Q: The target is an AsnC family transcriptional regulator, with this sequence: MTENFLLDPSDIRVLRVLQRDASQSIAEIARAAGMSQTPCWRRIKKLKEMGVIRQVAAIVDREAVGLGFVAYAFVKLTVPSRENMETFDKLVHHWQEVVTCERITGAVDYLIKVVTEDIKAYDNFLRLKLLDNTLVSDVQSRIVVNTVKDTVALPLRER

The starting binder is an antibody Fv, numbered sequentially along each chain: VH: EVQLVQSGAEVKKPGASVKVSCKASGYNFNDYGIHWVRQAPGQGLEWIGYIYPGIDDITYARKFQGRVTMTADTSTSTVYMELSSLRSEDTAVYYCARYDYNPGEQRAYWGQGTLVTVSS VL: DVQVTQSPSSLSASVGDRVTITCRSSQSFRRGNGKYFFSWYLHKPGKAPQLLIYEASTRQSGVPDRFSGSGSGTDFTLTISSLQPEDFATYYCQQADAFKWTFGQGTKVEIK

A: The structures here are all computed, so every effect on binding is a prediction rather than a measurement.

Q: What does the light-chain substitution L:R31W do to target engagement?

A: Much weaker engagement is predicted. In CDR-L1, L:Arg31 hydrogen-bonds to the backbone of target Leu131, Asn133 and Val136 and rests against Ser137. With tryptophan, no reliable binding pose emerges. A rigid ring with one hydrogen-bond donor probably cannot replace arginine's several donors.

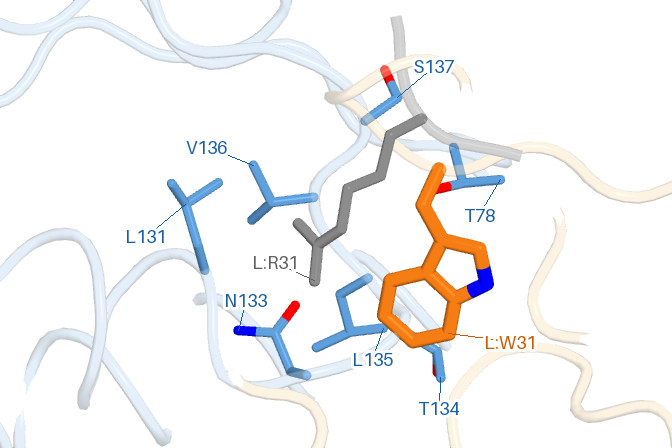
L:R31W is overlaid on the earlier pose, with the old side chain gray, the new one orange and target residues, including Leu131, Asn133, Val136 and Ser137, blue. The close-ups each come from a single predicted structure, whose polar contacts are dashed; only those that persist from model to model count as bonds in the text.

Q: How does the heavy-chain mutant H:Y99Q fare against the starting design?

A: It is predicted to fare better, and becomes the reference, the design that later mutants build on. Neither tyrosine nor glutamine keeps contact with the target from this CDR-H3 position, but nearby H:Asn102 now packs against target Asp132. The smaller residue may let the loop settle differently, though no direct contact explains the gain.

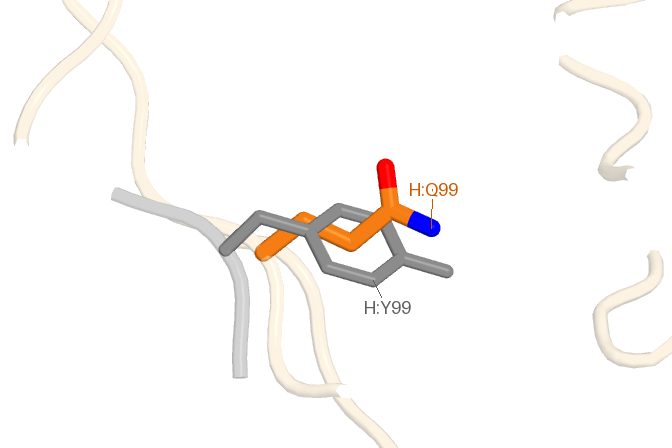
H:Y99Q is shown, with no target residue close enough to draw.

Q: Would L:A98G be a step backward?

A: No, the prediction is more like standing still, so the reference is unchanged. This CDR-L3 residue hydrogen-bonds to target Thr134 through its backbone, which glycine also does. The alanine methyl group seems to add little.

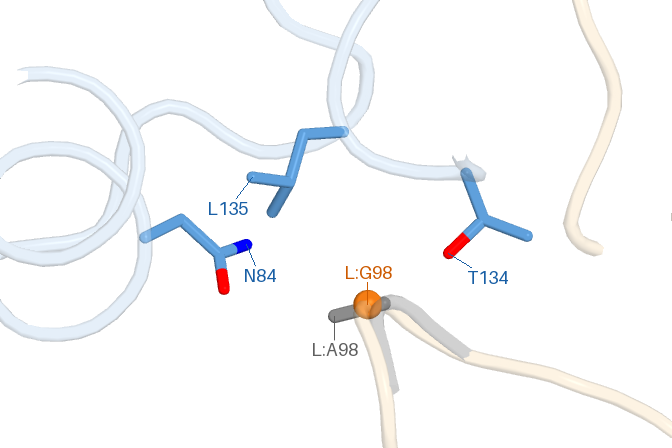
L:A98G is shown with target Asn84, Thr134 and Leu135.

Q: What is the consequence of H:Y32R together with H:Y52R?

A: Engagement is expected to be much weaker. In CDR-H1, H:Tyr32 hydrogen-bonds to target Asp132; arginine instead packs and forms a salt bridge there, and bonds to the backbone of target Leu128. In CDR-H2, H:Tyr52 lies against target Leu91, which its replacement only grazes. The hydrogen bond from H:Asp31 to target His94 also goes. Losing aromatic cover over a leucine may outweigh the new salt bridge, but neither substitution is tested alone.

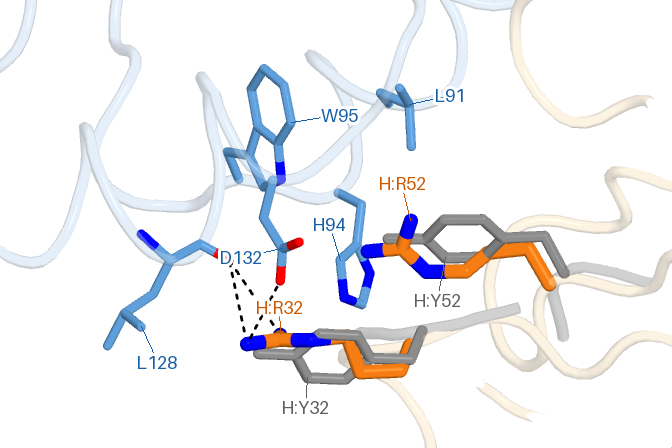
H:Y32R and H:Y52R are shown with target Leu91, His94, Trp95, Leu128 and Asp132.

Q: How does H:N102I with L:D97V compare with the reference?

A: It fares better in the prediction, and both substitutions are carried forward. In CDR-H3, H:Ile102 keeps asparagine's packing and backbone hydrogen bond to target Asp132, and adds contact with Leu128. In CDR-L3, L:Asp97 hardly reaches target Thr134, whereas valine sits against Thr78. Both nonpolar side chains plausibly suit these surfaces, though the credit cannot be divided.

Elsewhere, H:Glu105 gains a salt bridge with target Arg127, the H:Asp56 backbone bonds to target Lys90, and L:Arg31 packs against target Leu131. L:Arg31 loses its bond to target Val136, and L:Gly32 loses one to target Ser137.

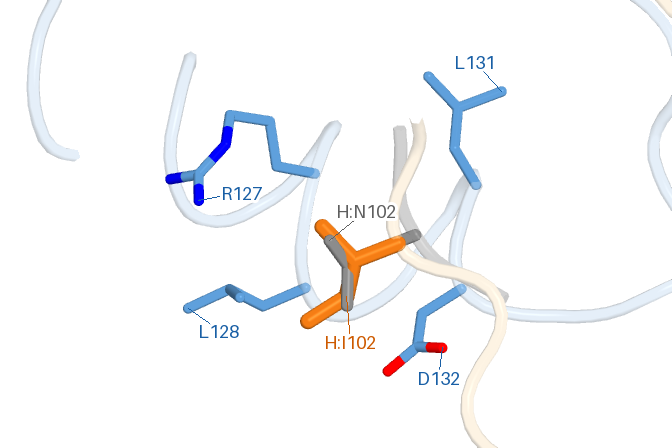
H:N102I is shown with target Arg127, Leu128, Leu131 and Asp132.

Q: Would combining H:P103I and L:R31L set the binder back?

A: Yes, predicted binding worsens. In CDR-H3, H:Pro103 rests on target Leu131, while isoleucine contacts Arg127 and Leu128 instead. L:Leu31 still touches target Ser137, but loses arginine's packing on Leu131 and its hydrogen bonds to the Leu131 and Asn133 backbone. L:Phe37 gains contact with target Asn133. Leucine's lack of side-chain donors and the loss of proline's rigidity are both plausible causes.

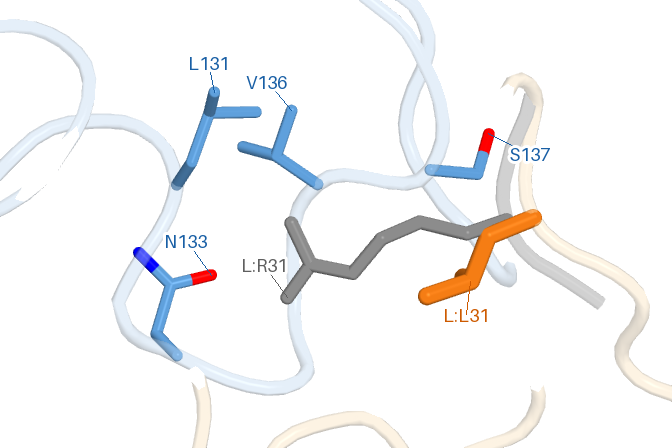
L:R31L is shown with target Leu131, Asn133, Val136 and Ser137.

Q: What do you predict for H:G54I?

A: Probably no change in engagement, so glycine stays. In CDR-H2, H:Gly54 only brushes target His94, and isoleucine packs against it. However, H:Asp31 loses its hydrogen bond to that histidine, and L:Lys100 loses its salt bridge with target Glu83. The gain and losses may cancel.

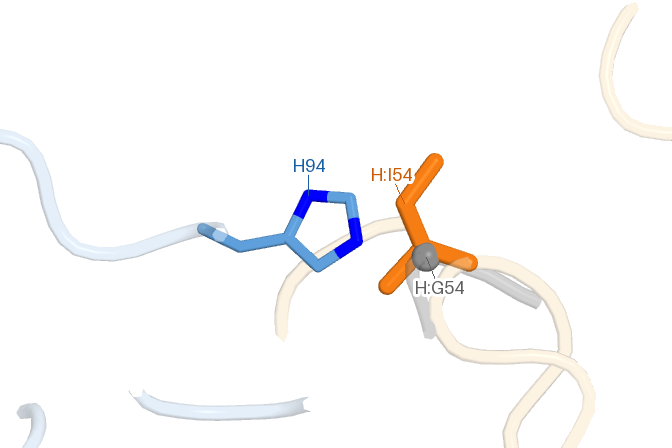
H:G54I is shown beside target His94.

Q: How does the mutant carrying H:D56Y and L:G32R fare?

A: It is predicted to fare far worse, with no dependable pose. In the reference, the H:Asp56 backbone in CDR-H2 bonds to target Lys90, and L:Gly32 in CDR-L1 retains a backbone-to-backbone hydrogen bond with Ser137 on a target strand. Such close approaches may leave little room for larger side chains, but either substitution could be responsible.

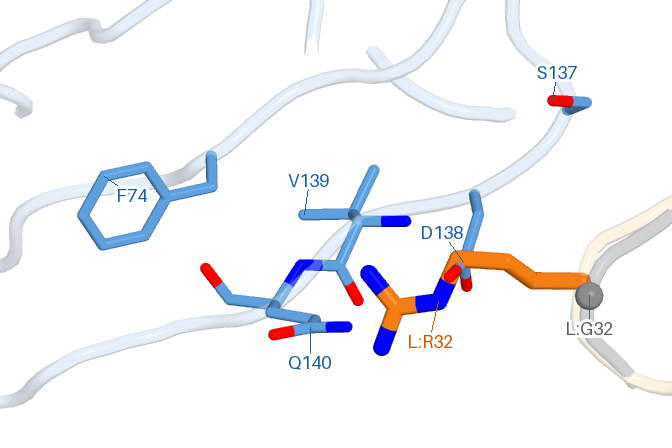
L:G32R is overlaid on the earlier pose near target Phe74 and Ser137 through Gln140.

Q: Would H:I102N with L:G32R be a step backward?

A: Yes, modelled binding worsens greatly, again without a reliable pose. The substitutions replace H:Ile102, which contacts target Leu128 and Asp132, and the glycine paired with target Ser137. Earlier designs dock with H:Asn102, so suspicion falls on L:G32R, which this mutant shares with the previous one. Arginine may disrupt the backbone pairing, although it is never tested alone.

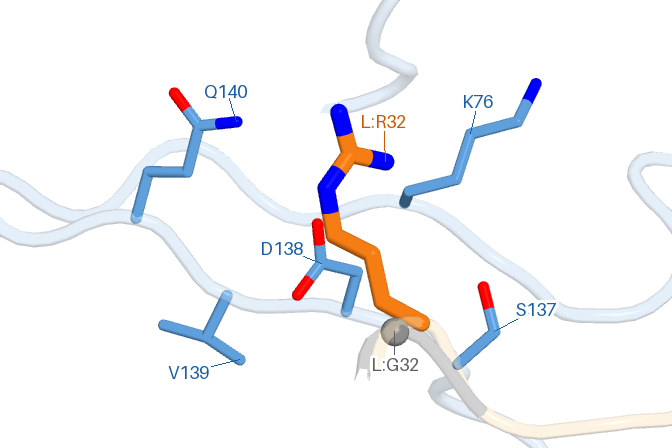
L:G32R is overlaid on the earlier pose near target Lys76 and Ser137 through Gln140.

Q: What does H:E105T mean for engagement?

A: It is expected to be much weaker, and the binder cannot be placed with confidence. In CDR-H3, H:Glu105 forms a salt bridge with Arg127 on a target helix. Threonine is polar but shorter and uncharged, so it presumably cannot maintain that pairing.

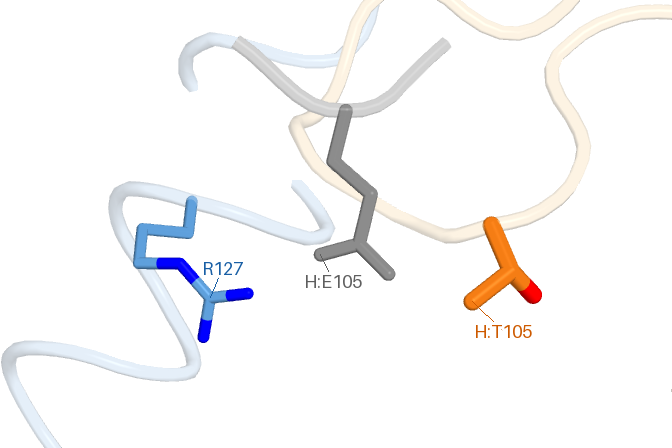
H:E105T is overlaid on the earlier pose beside target Arg127.

Q: And how does H:E105I compare with the reference?

A: It is predicted to fare far worse. Isoleucine removes the charge facing target Arg127, and no convincing pose results. Similar outcomes for polar and nonpolar replacements suggest that glutamate's charge and reach matter. Both replacements also branch next to the backbone, however, which might disturb the loop.

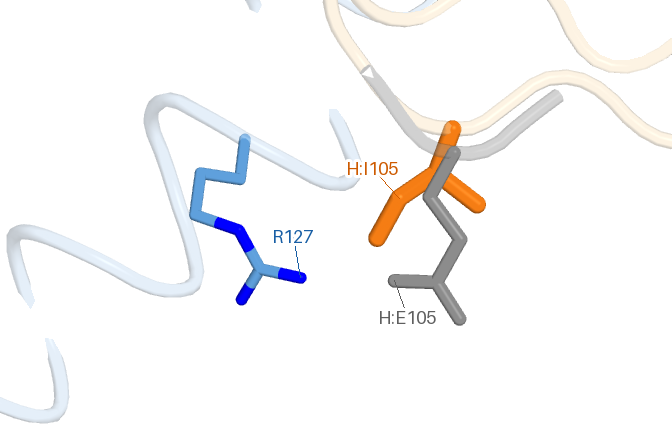
H:E105I is overlaid on the earlier pose beside target Arg127.

Q: Would L:F29T cost this binder ground?

A: Yes, predicted binding worsens sharply. In CDR-L1, L:Phe29 lies against Thr78 and Val79 in a target loop, and the mutant has no trustworthy pose. Threonine is probably too small and polar to replace that broad aromatic surface.

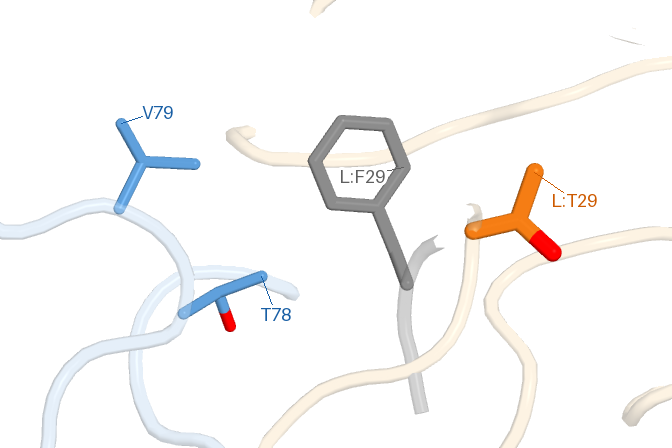
L:F29T is overlaid on the earlier pose near target Thr78 and Val79.

Q: What consequence do you expect from H:D57L?

A: Stronger engagement is predicted, and this mutant becomes the reference. In CDR-H2, H:Asp57 hydrogen-bonds to target Thr87 and forms a salt bridge with Lys90. Leucine gives up both and packs against Thr87. Exposed polar pairs compete with water, so nonpolar contact may be worth more on this helix.

Changes elsewhere may contribute. The H:Gly54 backbone bonds to target His94, and H:Ile102 reaches target Arg127. L:Arg31 trades its bond to the target Asn133 backbone for one to Val136 and stops packing against Ser137.

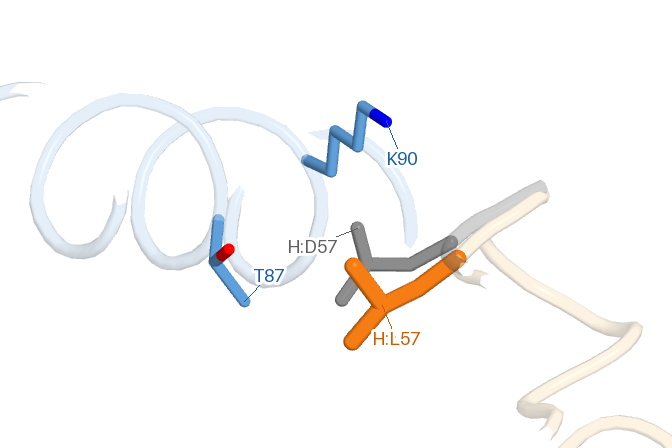
H:D57L is shown with target Thr87 and Lys90.

Q: How does H:P103G fare against this reference?

A: Far worse, according to the prediction. H:Pro103 packs against target Leu131, while glycine makes no lasting contact. H:Ile102 shifts from target Leu128 to Leu131, and the hydrogen bonds from H:Tyr32 to target Asp132 and from H:Asp56 to target Lys90 disappear. Proline probably supplies both a nonpolar contact and stiffness that positions CDR-H3.

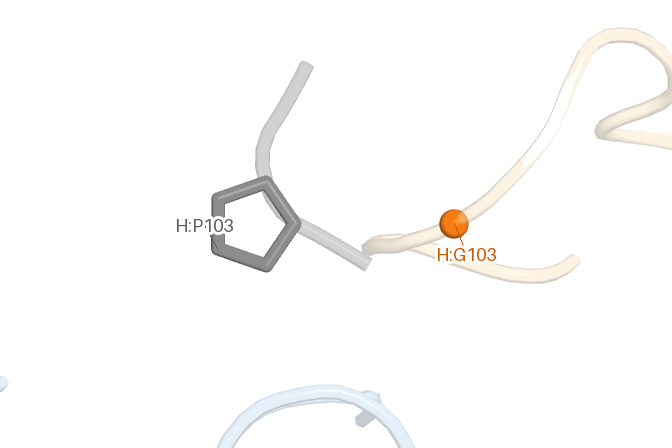
H:P103G is shown with the old binder overlaid on the new pose and no target residue close enough to draw.

Q: Would L:T58S be a step backward?

A: No, computed binding stays about level, and the reference stands. Neither side chain holds a target contact from this CDR-L2 position, which fits a neutral result for a conservative swap. H:Ile102 loses its contact with target Arg127 at no evident cost.

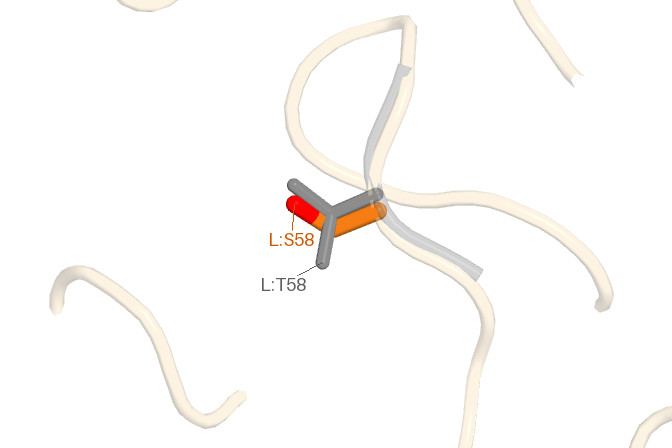
L:T58S is shown, with no target residue near enough to appear.

Q: What happens to engagement with H:I102Y and L:V97S together?

A: It is predicted to weaken. H:Tyr102 keeps isoleucine's contacts with target Arg127 and Asp132 but exchanges Leu128 for Leu131. L:Ser97 loses valine's packing against target Thr78 and only skims Thr134.

L:Arg31 and L:Gly32 regain some contacts around target Asn133 and Ser137. Meanwhile, H:Asp56 loses its bond to target Lys90, and H:Leu57 and H:Tyr101 stop packing against target Thr87 and Asp132, respectively. The aliphatic pair seems to fit better, though the two effects cannot be separated.

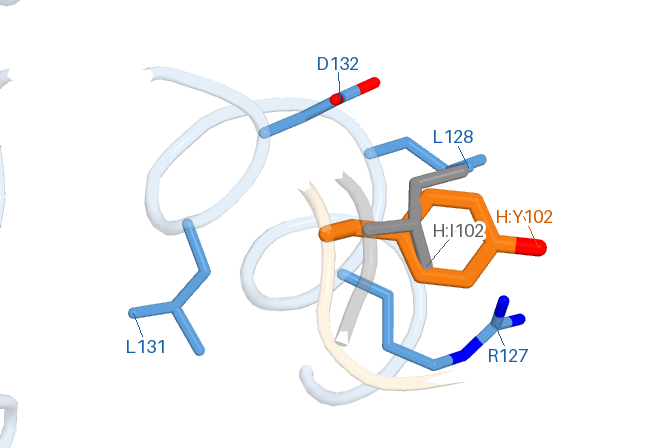
H:I102Y is shown with target Arg127, Leu128, Leu131 and Asp132.

Q: Which design is best overall?

A: The one carrying H:D57L, H:Y99Q, H:N102I and L:D97V. It is predicted to bind far better than the start, with a confidently modelled interface. Its sequence is: VH: EVQLVQSGAEVKKPGASVKVSCKASGYNFNDYGIHWVRQAPGQGLEWIGYIYPGIDLITYARKFQGRVTMTADTSTSTVYMELSSLRSEDTAVYYCARQDYIPGEQRAYWGQGTLVTVSS VL: DVQVTQSPSSLSASVGDRVTITCRSSQSFRRGNGKYFFSWYLHKPGKAPQLLIYEASTRQSGVPDRFSGSGSGTDFTLTISSLQPEDFATYYCQQAVAFKWTFGQGTKVEIK

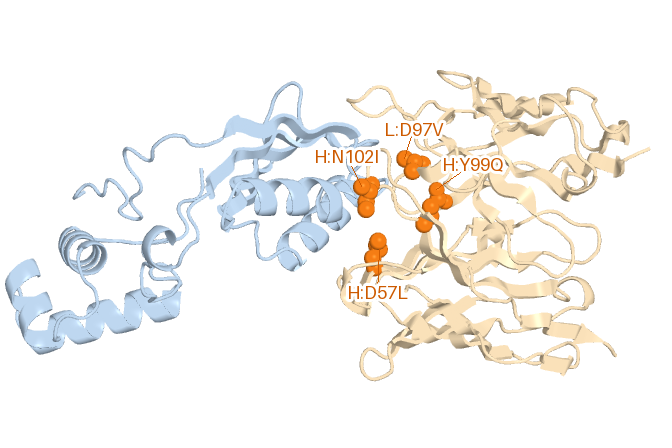
The final complex is shown with the target pale blue, the binder pale orange and the side chains that differ from the start as orange spheres.

Q: What does this target want from a binder?

A: The predictions favor nonpolar packing around a few specific polar contacts. Along target Thr87 to His94, they favor leucine over aspartate at H:57, alongside the packing of H:Tyr52 and H:Ile55. Around target Arg127 to Asp132, they favor acidic H:Glu105 and rigid H:Pro103, with H:Gln99 apparently helping indirectly. Aliphatic H:Ile102 and L:Val97 are favored as a pair, facing target Leu128 and Thr78. In CDR-L1, they favor aromatic L:Phe29 against target Thr78 and Val79, L:Arg31 donating hydrogen bonds to the target backbone, and probably the small L:Gly32 beside target Ser137.

They argue against removing the charge at H:105, loosening H:103, shrinking L:29 or replacing the arginine at L:31. On evidence from double mutants only, they also discourage arginine at L:32, or at H:32 and H:52 together. A new contact is not necessarily a predicted gain when it costs existing ones elsewhere.